# Nanobody substitutions against endoribonuclease YbeY

The target was endoribonuclease YbeY from Chloroflexota.

Target sequence: MSYEIFIHADPRYHHKIHDLEMIADTALHYLHAQPGDLTLVLADNETIQQLNNEFAGVNQPTDVLSFPNGDTDVETDRTYYGDIVLSIPFAEEQAREAGHSLKDELTLLILHGILHLLGFEHSDNRERQEMWSLQDEILAHLGSKITSPR

Starting nanobody, numbered sequentially rather than by an antibody scheme: QVQLVESGGGLVQAGGSLRLSCAASGRLLPISTRGWYRQAPGKQRELVAAITGGGRIKYGDFVKGRFTISRGNAKNTVYLQMNSLSVEDTAVYYCAASNNIFDFDTRFDVSGMEYWGQGTQVTVSS

In silico complex, binder last:
Amino acid sequence: MSYEIFIHADPRYHHKIHDLEMIADTALHYLHAQPGDLTLVLADNETIQQLNNEFAGVNQPTDVLSFPNGDTDVETDRTYYGDIVLSIPFAEEQAREAGHSLKDELTLLILHGILHLLGFEHSDNRERQEMWSLQDEILAHLGSKITSPR
Amino acid sequence: QVQLVESGGGLVQAGGSLRLSCAASGRLLPISTRGWYRQAPGKQRELVAAITGGGRIKYGDFVKGRFTISRGNAKNTVYLQMNSLSVEDTAVYYCAASNNIFDFDTRFDVSGMEYWGQGTQVTVSS
Repeated sequence: MSYEIFIHADPRYHHKIHDLEMIADTALHYLHAQPGDLTLVLADNETIQQLNNEFAGVNQPTDVLSFPNGDTDVETDRTYYGDIVLSIPFAEEQAREAGHSLKDELTLLILHGILHLLGFEHSDNRERQEMWSLQDEILAHLGSKITSPR
Repeated sequence: QVQLVESGGGLVQAGGSLRLSCAASGRLLPISTRGWYRQAPGKQRELVAAITGGGRIKYGDFVKGRFTISRGNAKNTVYLQMNSLSVEDTAVYYCAASNNIFDFDTRFDVSGMEYWGQGTQVTVSS
């Protein structure tokens, strides 16, 4: 298999979201990523805030964090790309404010997380535009009518 | 499935040192907590040292600066350097890990660990 997408969820969120594996799988295929795996972690604001503080020194909740790994298993020749941690309540609030569904919001956050795991940055204007353009292309491929927020 | 294998235990004289290592196989997440726990005869299993993916460390109170936990160059390996050992440090030492990060208050506790090794005996003679 080209990709395996694992879900690691706080028990409160086991039933909230379907098809997240398909979203991540589609994005990786579209980007022609090497065979490999990643984990989507579904968390609350407290958990993501503590991770943000611990790994980046920012003691604030956020919507998504990416934790790259990049190790290749010598026995299988597969890459583990890393973890994408999502705050479900943060995403719920952002979806409400933007006027679209939670699933649409999580789609945006997963795409953003995958691009970061693959090494895309947004530290300058060219990188930001490239990243947003790729996100918009993948959103269209998934049949979504929303565009990347700015 | 995660499997943990300890090594480095043995017999050592009081005041001596040992280095334990734990090799993990299977899928431990970059955000996982990993650590060392010990159980002396007739006592409950207790935290020795644990480290998160981000490098946050917690030691048991009895360690008092004598032990150091670290991650190896291969990210699936964790070490425990034990210095100034005393007879009271005699125990079975277990490697443990958990991908469950949702209960931050218990992430270093025995109850927070999902995977356990078989243990390695450390015996400190007087």

All structures and binding outcomes here were computed, not measured.

## 1. L29N/T52N

The first trial applied L29N/T52N to the starting nanobody. The binder's Leu29, in CDR1, lay against target His8, Thr39 and Asp83, while Thr52, in CDR2, touched and hydrogen-bonded to target Glu54.

For this binder, the pair was predicted to hinder binding and was dropped. No reliable model of the complex emerged. Asparagine may have been too polar to replace leucine, or wrongly shaped to keep threonine's hydrogen bond, but the two effects could not be separated.

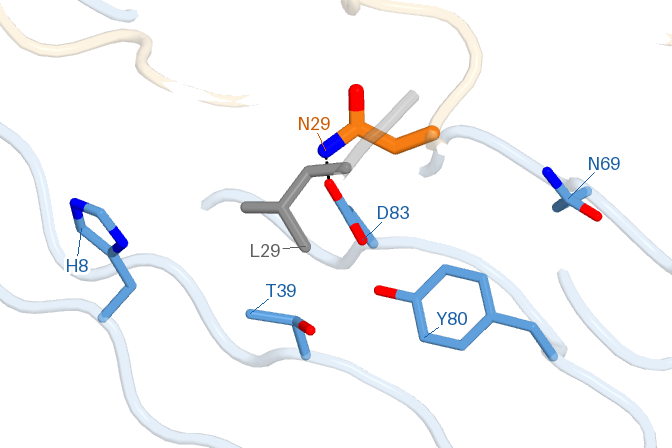
L29N is shown near target His8, Thr39 and Asp83, with the old side chain gray, the new one orange and target residues blue. These views use one predicted model apiece and draw its polar contacts as dashes; the text goes by what most predictions agree on, which may be fewer bonds.

## 2. R27V/F102Q

The binder's Arg27, in CDR1, rested on target Phe6 and Tyr80. Its Phe102, in CDR3, covered a patch formed by target His8, Ala9, Asp10, Val41 and Ala43.

Given R27V/F102Q, the binder was expected to bind the target worse, so the parent sequence stayed. The variant's placement was uncertain. Valine lacks arginine's reach and glutamine lacks a broad nonpolar face, so either could have cost packing.

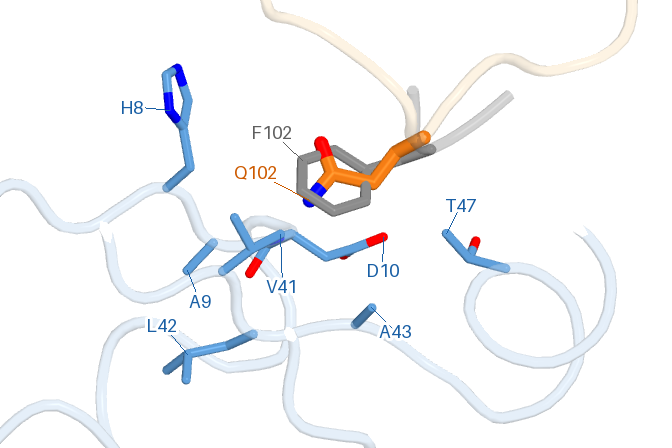
F102Q is shown with target His8, Ala9, Asp10, Val41 and Ala43.

## 3. N100T/R107G

Both substitutions fell in CDR3, where Asn100 only grazed target His8 and Arg107 formed a salt bridge with target Glu54.

With N100T/R107G, the predicted complex seemed more loosely bound, and the pair was discarded. The model was too uncertain to supply new contacts. Loss of the charge pair was a plausible cause, although a contribution from N100T could not be excluded.

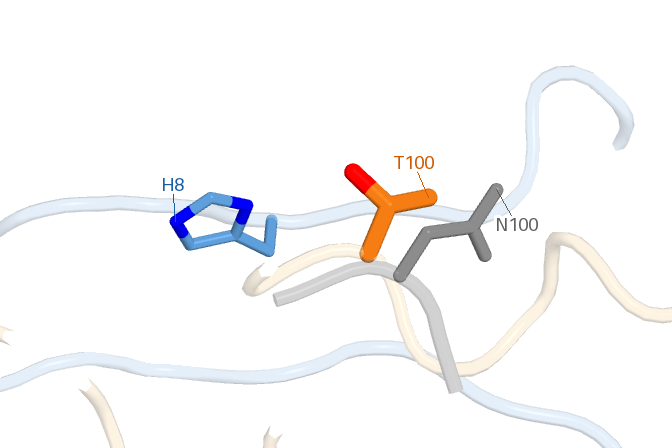
N100T is shown beside target His8.

## 4. F102G

This trial removed the binder's Phe102 side chain, which had spanned target His8 to Asp10 along with Val41 and Ala43.

F102G rendered the binder less potent in predicted binding and was not kept. No dependable pose was found. Because the substitution came alone, it showed that this position mattered, probably because the ring buried nonpolar surface, though glycine may also have loosened the loop.

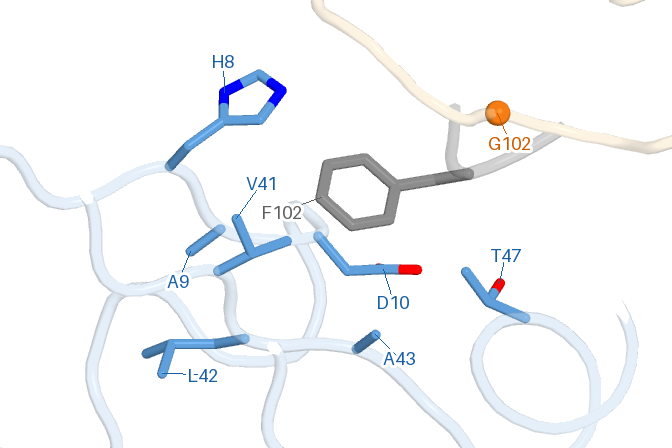
F102G is laid onto the parent's pose, near target His8, Val41 and Ala43.

## 5. R27M/F102Y

Methionine replaced the binder's Arg27, next to target Phe6 and Tyr80, and tyrosine replaced Phe102 on the patch around target Val41 and Ala43.

The R27M/F102Y variant was predicted to leave the binder less able to bind, and it was set aside. Its binding geometry remained unresolved. Tyrosine's hydroxyl may have fitted the patch poorly, but the loss of arginine could equally have been responsible.

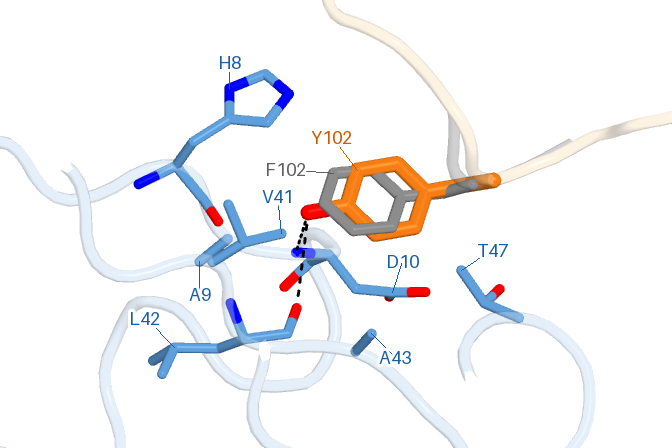
F102Y is shown among target His8, Asp10, Val41 and Ala43.

## 6. N99T

The binder's Asn99, in CDR3, made a backbone hydrogen bond with target His8.

For this binder, N99T was computed to help binding, and the variant became the parent sequence. Thr99 kept the bond, while binder Pro30 gained contact with target Phe67 and binder Ile101 with target Thr47. A backbone bond can survive a change of side chain, and the branched threonine may have shifted how the loops settled on the target.

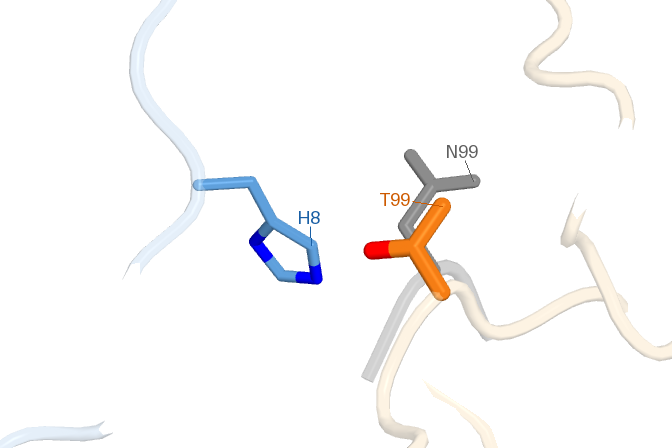
N99T is shown next to target His8.

## 7. I31Q/R56N

In the new parent sequence, Ile31 of CDR1 pressed against target Phe67 and Asp83 and shared a backbone hydrogen bond with the latter. Arg56 of CDR2 lay against target Glu54.

Given I31Q/R56N, the binder was expected to bind far worse, and the pair was rejected. The variant could not be placed reliably. A polar amide may have suited the Phe67 ring poorly, while R56N removed a positive charge near Glu54.

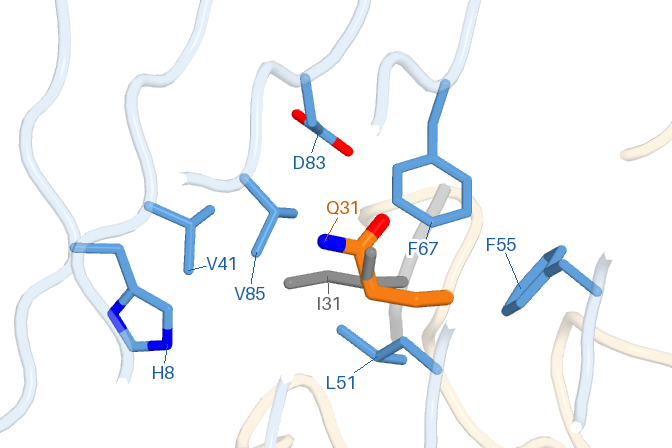
I31Q is shown with target Leu51, Phe55, Phe67 and Asp83.

## 8. I31L/F102K

This trial changed the binder's Ile31, beside target Phe67 and Asp83, together with Phe102, on the patch around target Val41.

With I31L/F102K, the modelled complex seemed more loosely bound, so the parent sequence stood. No trustworthy contacts could be read. Leucine preserved hydrophobic character, whereas lysine brought a charge to a largely nonpolar patch, making F102K the likelier, though unproven, cause.

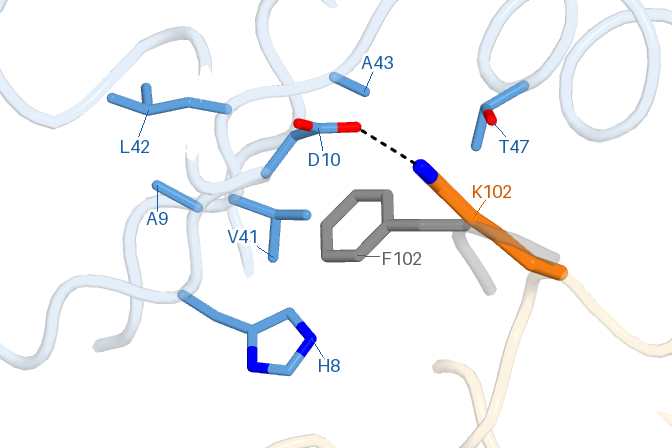
F102K is shown near target His8, Asp10, Val41 and Ala43.

## 9. P30A

The binder's Pro30, in CDR1, sat against target Phe67, Tyr80 and Asp83.

P30A rendered the binder more potent in predicted binding and joined N99T in the parent sequence. Ala30 still touched Phe67 and gained a backbone hydrogen bond with Asp83. Unlike proline, alanine has a backbone NH to donate, which may explain the benefit.

Neighboring contacts shifted too. Binder Leu29 traded target Tyr80 for His8, binder Ile31 traded packing on target Asp83 for Phe55, and framework Lys75 gained a backbone hydrogen bond with target Asp71.

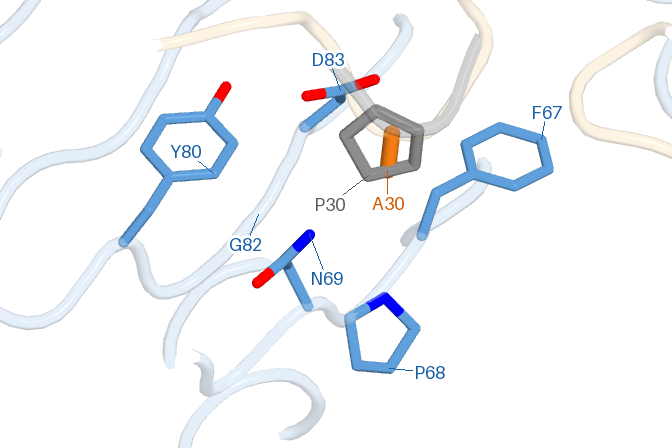
P30A is shown with target Phe67, Tyr80 and Asp83.

## 10. I31R

The binder's Ile31 now lay against target Phe55 and Phe67 and retained its backbone hydrogen bond with Asp83.

The I31R variant was predicted to leave the binder far less able to bind, and it was discarded. Modelling gave no convincing arrangement of the two proteins. A long, charged side chain was probably hard to accommodate against these rings, even with an aspartate nearby.

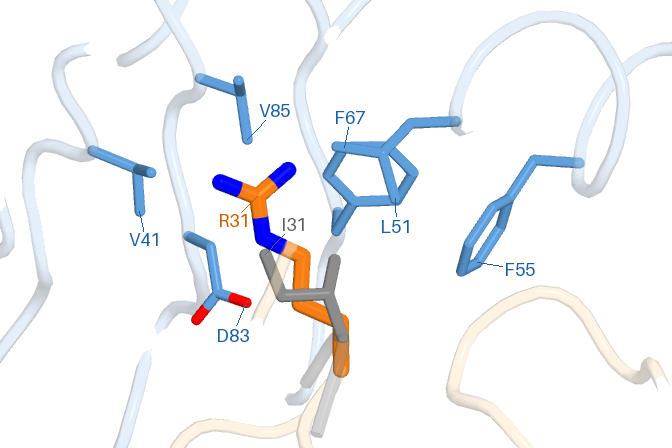
I31R is laid onto the parent's pose, near target Phe55, Phe67 and Asp83.

## 11. G53A

The binder's Gly53, in CDR2, made only glancing contact with target Phe55.

For this binder, G53A was predicted to be roughly binding-neutral, and it was not carried forward. Ala53 packed against Phe55, but binder Ile31 exchanged that contact for target Asp83, and binder Phe102 lost contact with target Thr47. The added methyl group seemed to redistribute packing without a net gain.

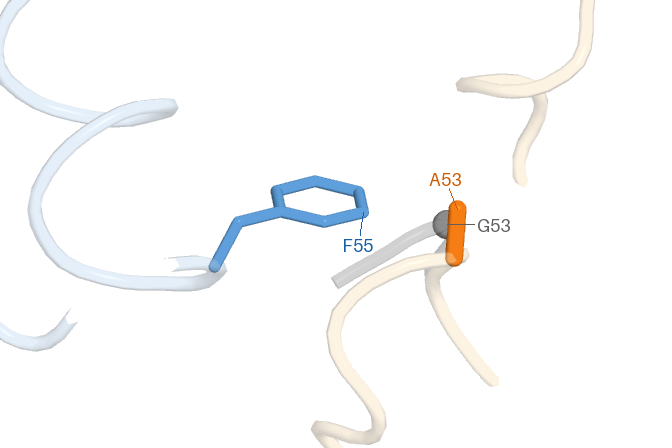
G53A is shown beside target Phe55.

## 12. G54R

The next CDR2 residue, Gly54, lay just within reach of target Glu54 and Phe55.

Given G54R, the binder was expected to bind far worse, so glycine stayed. Arg54 leaned on Phe55 but formed no salt bridge with Glu54. These contacts did not explain so large a loss. The loop may have needed glycine's small size or backbone freedom.

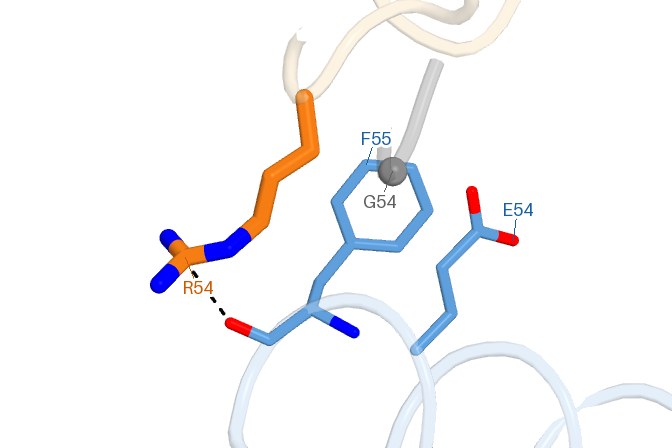
G54R is shown with target Glu54 and Phe55.

## 13. T52I/R56K

Both of these CDR2 positions faced target Glu54, which Thr52 hydrogen-bonded to and Arg56 now only brushed.

With T52I/R56K, the predicted complex seemed about as tightly bound, and the parent sequence was retained. Ile52 gave up the hydrogen bond and packed against target Phe55, while Lys56 stayed at the edge of Glu54. Binder Lys75 and Asn76 lost their backbone bonds with target Asp71, and binder Ile101 left target Thr47. The new nonpolar contact may have offset these losses.

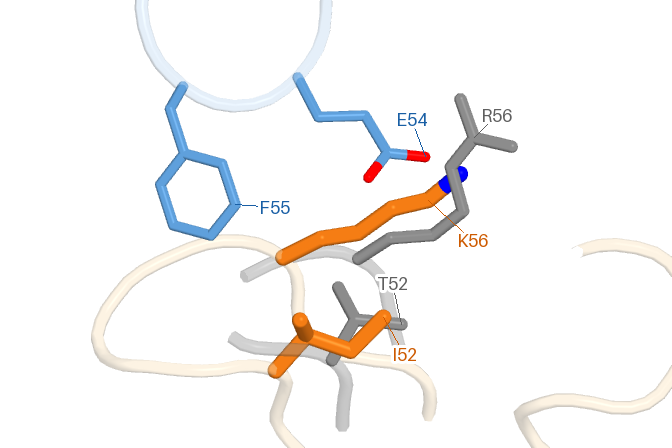
T52I/R56K is shown near target Glu54 and Phe55.

## 14. I31L/T99N

The binder's Ile31 touched target Phe55 and Phe67 and had a backbone hydrogen bond with Asp83. Thr99, here returned to the original asparagine, had one with target His8.

I31L/T99N rendered the binder more potent in predicted binding, and the variant became the parent sequence. Leu31 packed against target Leu51, Phe67 and Asp83, and both backbone bonds persisted, although binder Ile101 lost contact with target Thr47. Leucine branches farther from the backbone than isoleucine and may have fitted this hydrophobic surface better. Neither substitution was tested alone in this background, so the credit belonged to the pair.

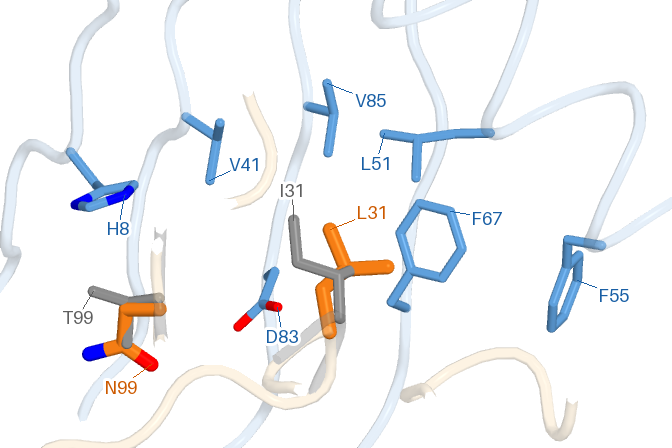
I31L/T99N is shown with target His8, Leu51, Phe67 and Asp83.

## 15. L29Q

The binder's Leu29 rested on target His8, Thr39 and Asp83.

The L29Q variant was computed to leave the binder less able to bind, and it was dropped. Gln29 kept those contacts and added a hydrogen bond to His8, while binder Arg27 gained contact with target Tyr80. However, the backbone bonds from binder Asn99 to target His8 and from binder Asn76 to target Asp71 disappeared. The new hydrogen bond apparently did not repay what was disturbed.

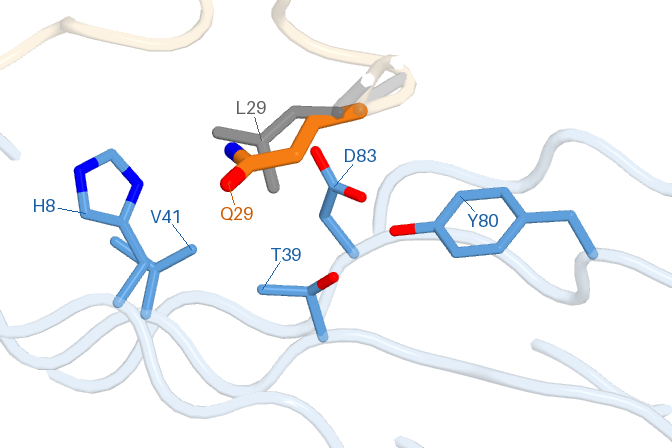
L29Q is shown near target His8, Thr39 and Asp83.

## 16. L29Y/G54I

This trial enlarged both the binder's Leu29, against target His8, Thr39 and Asp83, and its Gly54, which skimmed target Phe55.

For this binder, L29Y/G54I was predicted to hinder binding and was not adopted. Tyr29 hydrogen-bonded to His8 and touched His8 and Thr39, while Ile54 reached target Glu54, Phe55 and Phe67. Binder Ala30 added packing on target Asp83, as did binder Ile101 on target His8 and Val41.

Against these gains, binder Thr52, Asn76 and Asn99 lost their hydrogen bonds with target Glu54, Asp71 and His8, respectively. Extra bulk at either position may have pushed those partners out of alignment.

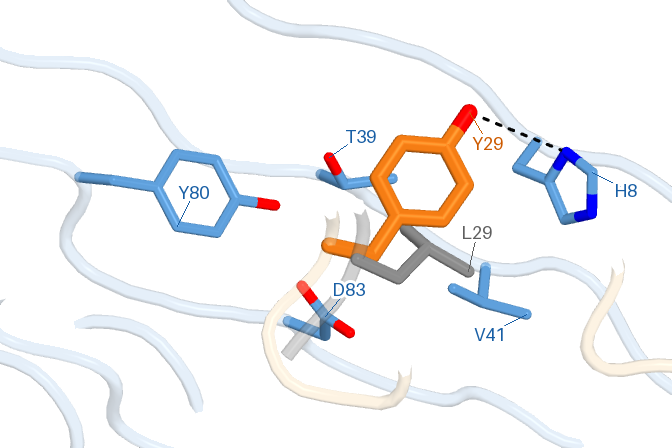
L29Y is shown with target His8, Thr39 and Asp83.

## 17. L29R/F102S

The binder's Leu29 and Phe102 both touched target His8. Leu29 also met Thr39 and Asp83, while Phe102 extended over Ala9, Asp10, Val41, Ala43 and Thr47 of the target.

Given L29R/F102S, the binder was expected to bind far worse, and the parent sequence was unchanged. No credible pose resulted. Replacing both hydrophobic side chains with charged or polar ones probably removed much of the packing around His8.

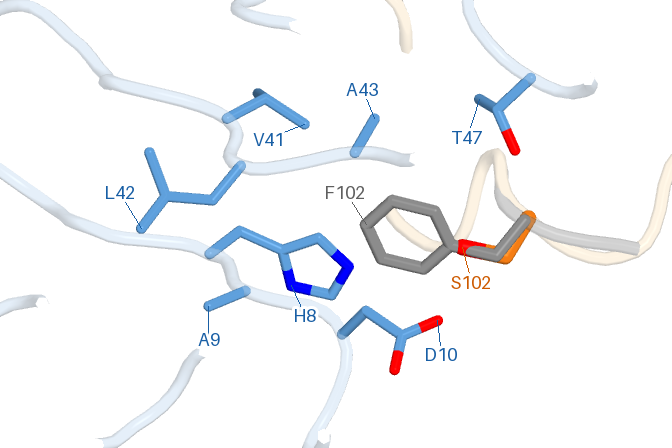
F102S is shown among target His8, Val41, Ala43 and Thr47.

## 18. N99Q

This substitution added a methylene group to the binder's Asn99, which had a backbone hydrogen bond with target His8.

With N99Q, the modelled complex seemed about as tightly bound, so asparagine stayed. Gln99 preserved the bond, and binder Arg27 gained contact with target Tyr80. The interaction with His8 appeared to depend little on which of the tested side chains was present.

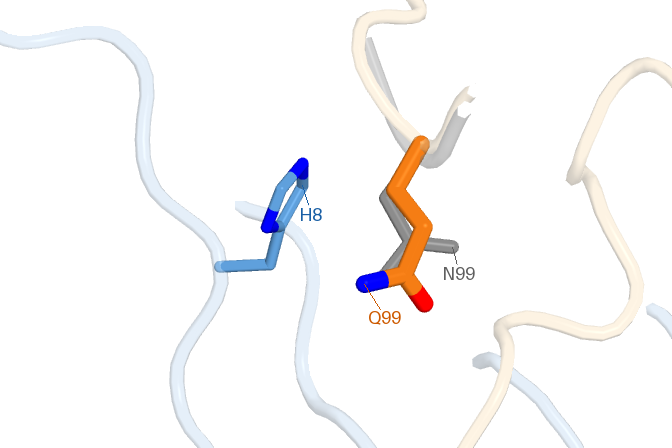
N99Q is shown beside target His8.

## The final design and what the target favored

The best design came from trial 14 and was predicted to bind far better than the start, with a confidently modelled interface. Because position 99 had reverted, it differed from the starting nanobody only by P30A/I31L.

Final sequence: QVQLVESGGGLVQAGGSLRLSCAASGRLLALSTRGWYRQAPGKQRELVAAITGGGRIKYGDFVKGRFTISRGNAKNTVYLQMNSLSVEDTAVYYCAASNNIFDFDTRFDVSGMEYWGQGTQVTVSS

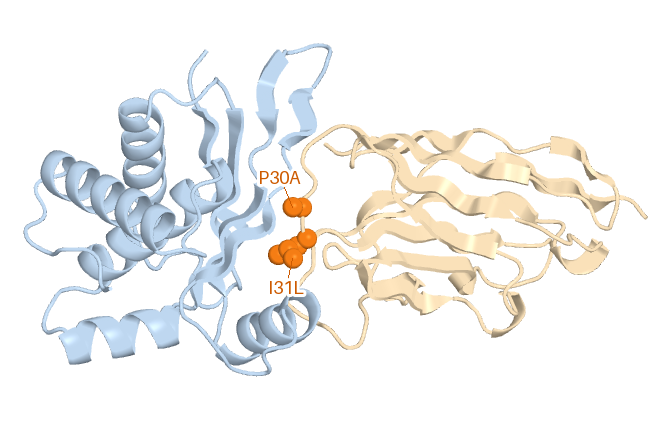
The final complex is shown with the target pale blue, the binder pale orange and the side chains that differ from the start as orange spheres.

The predictions favored hydrophobic binder side chains at the heart of the interface: Leu29 against target His8 and Thr39, Leu31 against Leu51 and Phe67, and Phe102 on the patch around Val41 and Ala43. Binder Phe104 also packed against target Gln50 and Leu51, although it was never varied. At position 30, they preferred alanine, with its backbone bond to target Asp83, over proline.

Around this core, binder Arg27 rested on target Phe6, and binder Thr52, Arg56 and Arg107 engaged target Glu54, although T52I/R56K was tolerated. Backbone bonds joined framework Lys75 and Asn76 to target Asp71, and position 99, which accepted asparagine, threonine or glutamine, to target His8.

The predictions disfavored glutamine at binder position 29, arginine at 31 or 54, and glycine at 102. Paired substitutions pointed the same way, with less certainty: avoid polar or charged residues at 29 and 31, bulk at 54, and the loss of Phe102 or Arg107.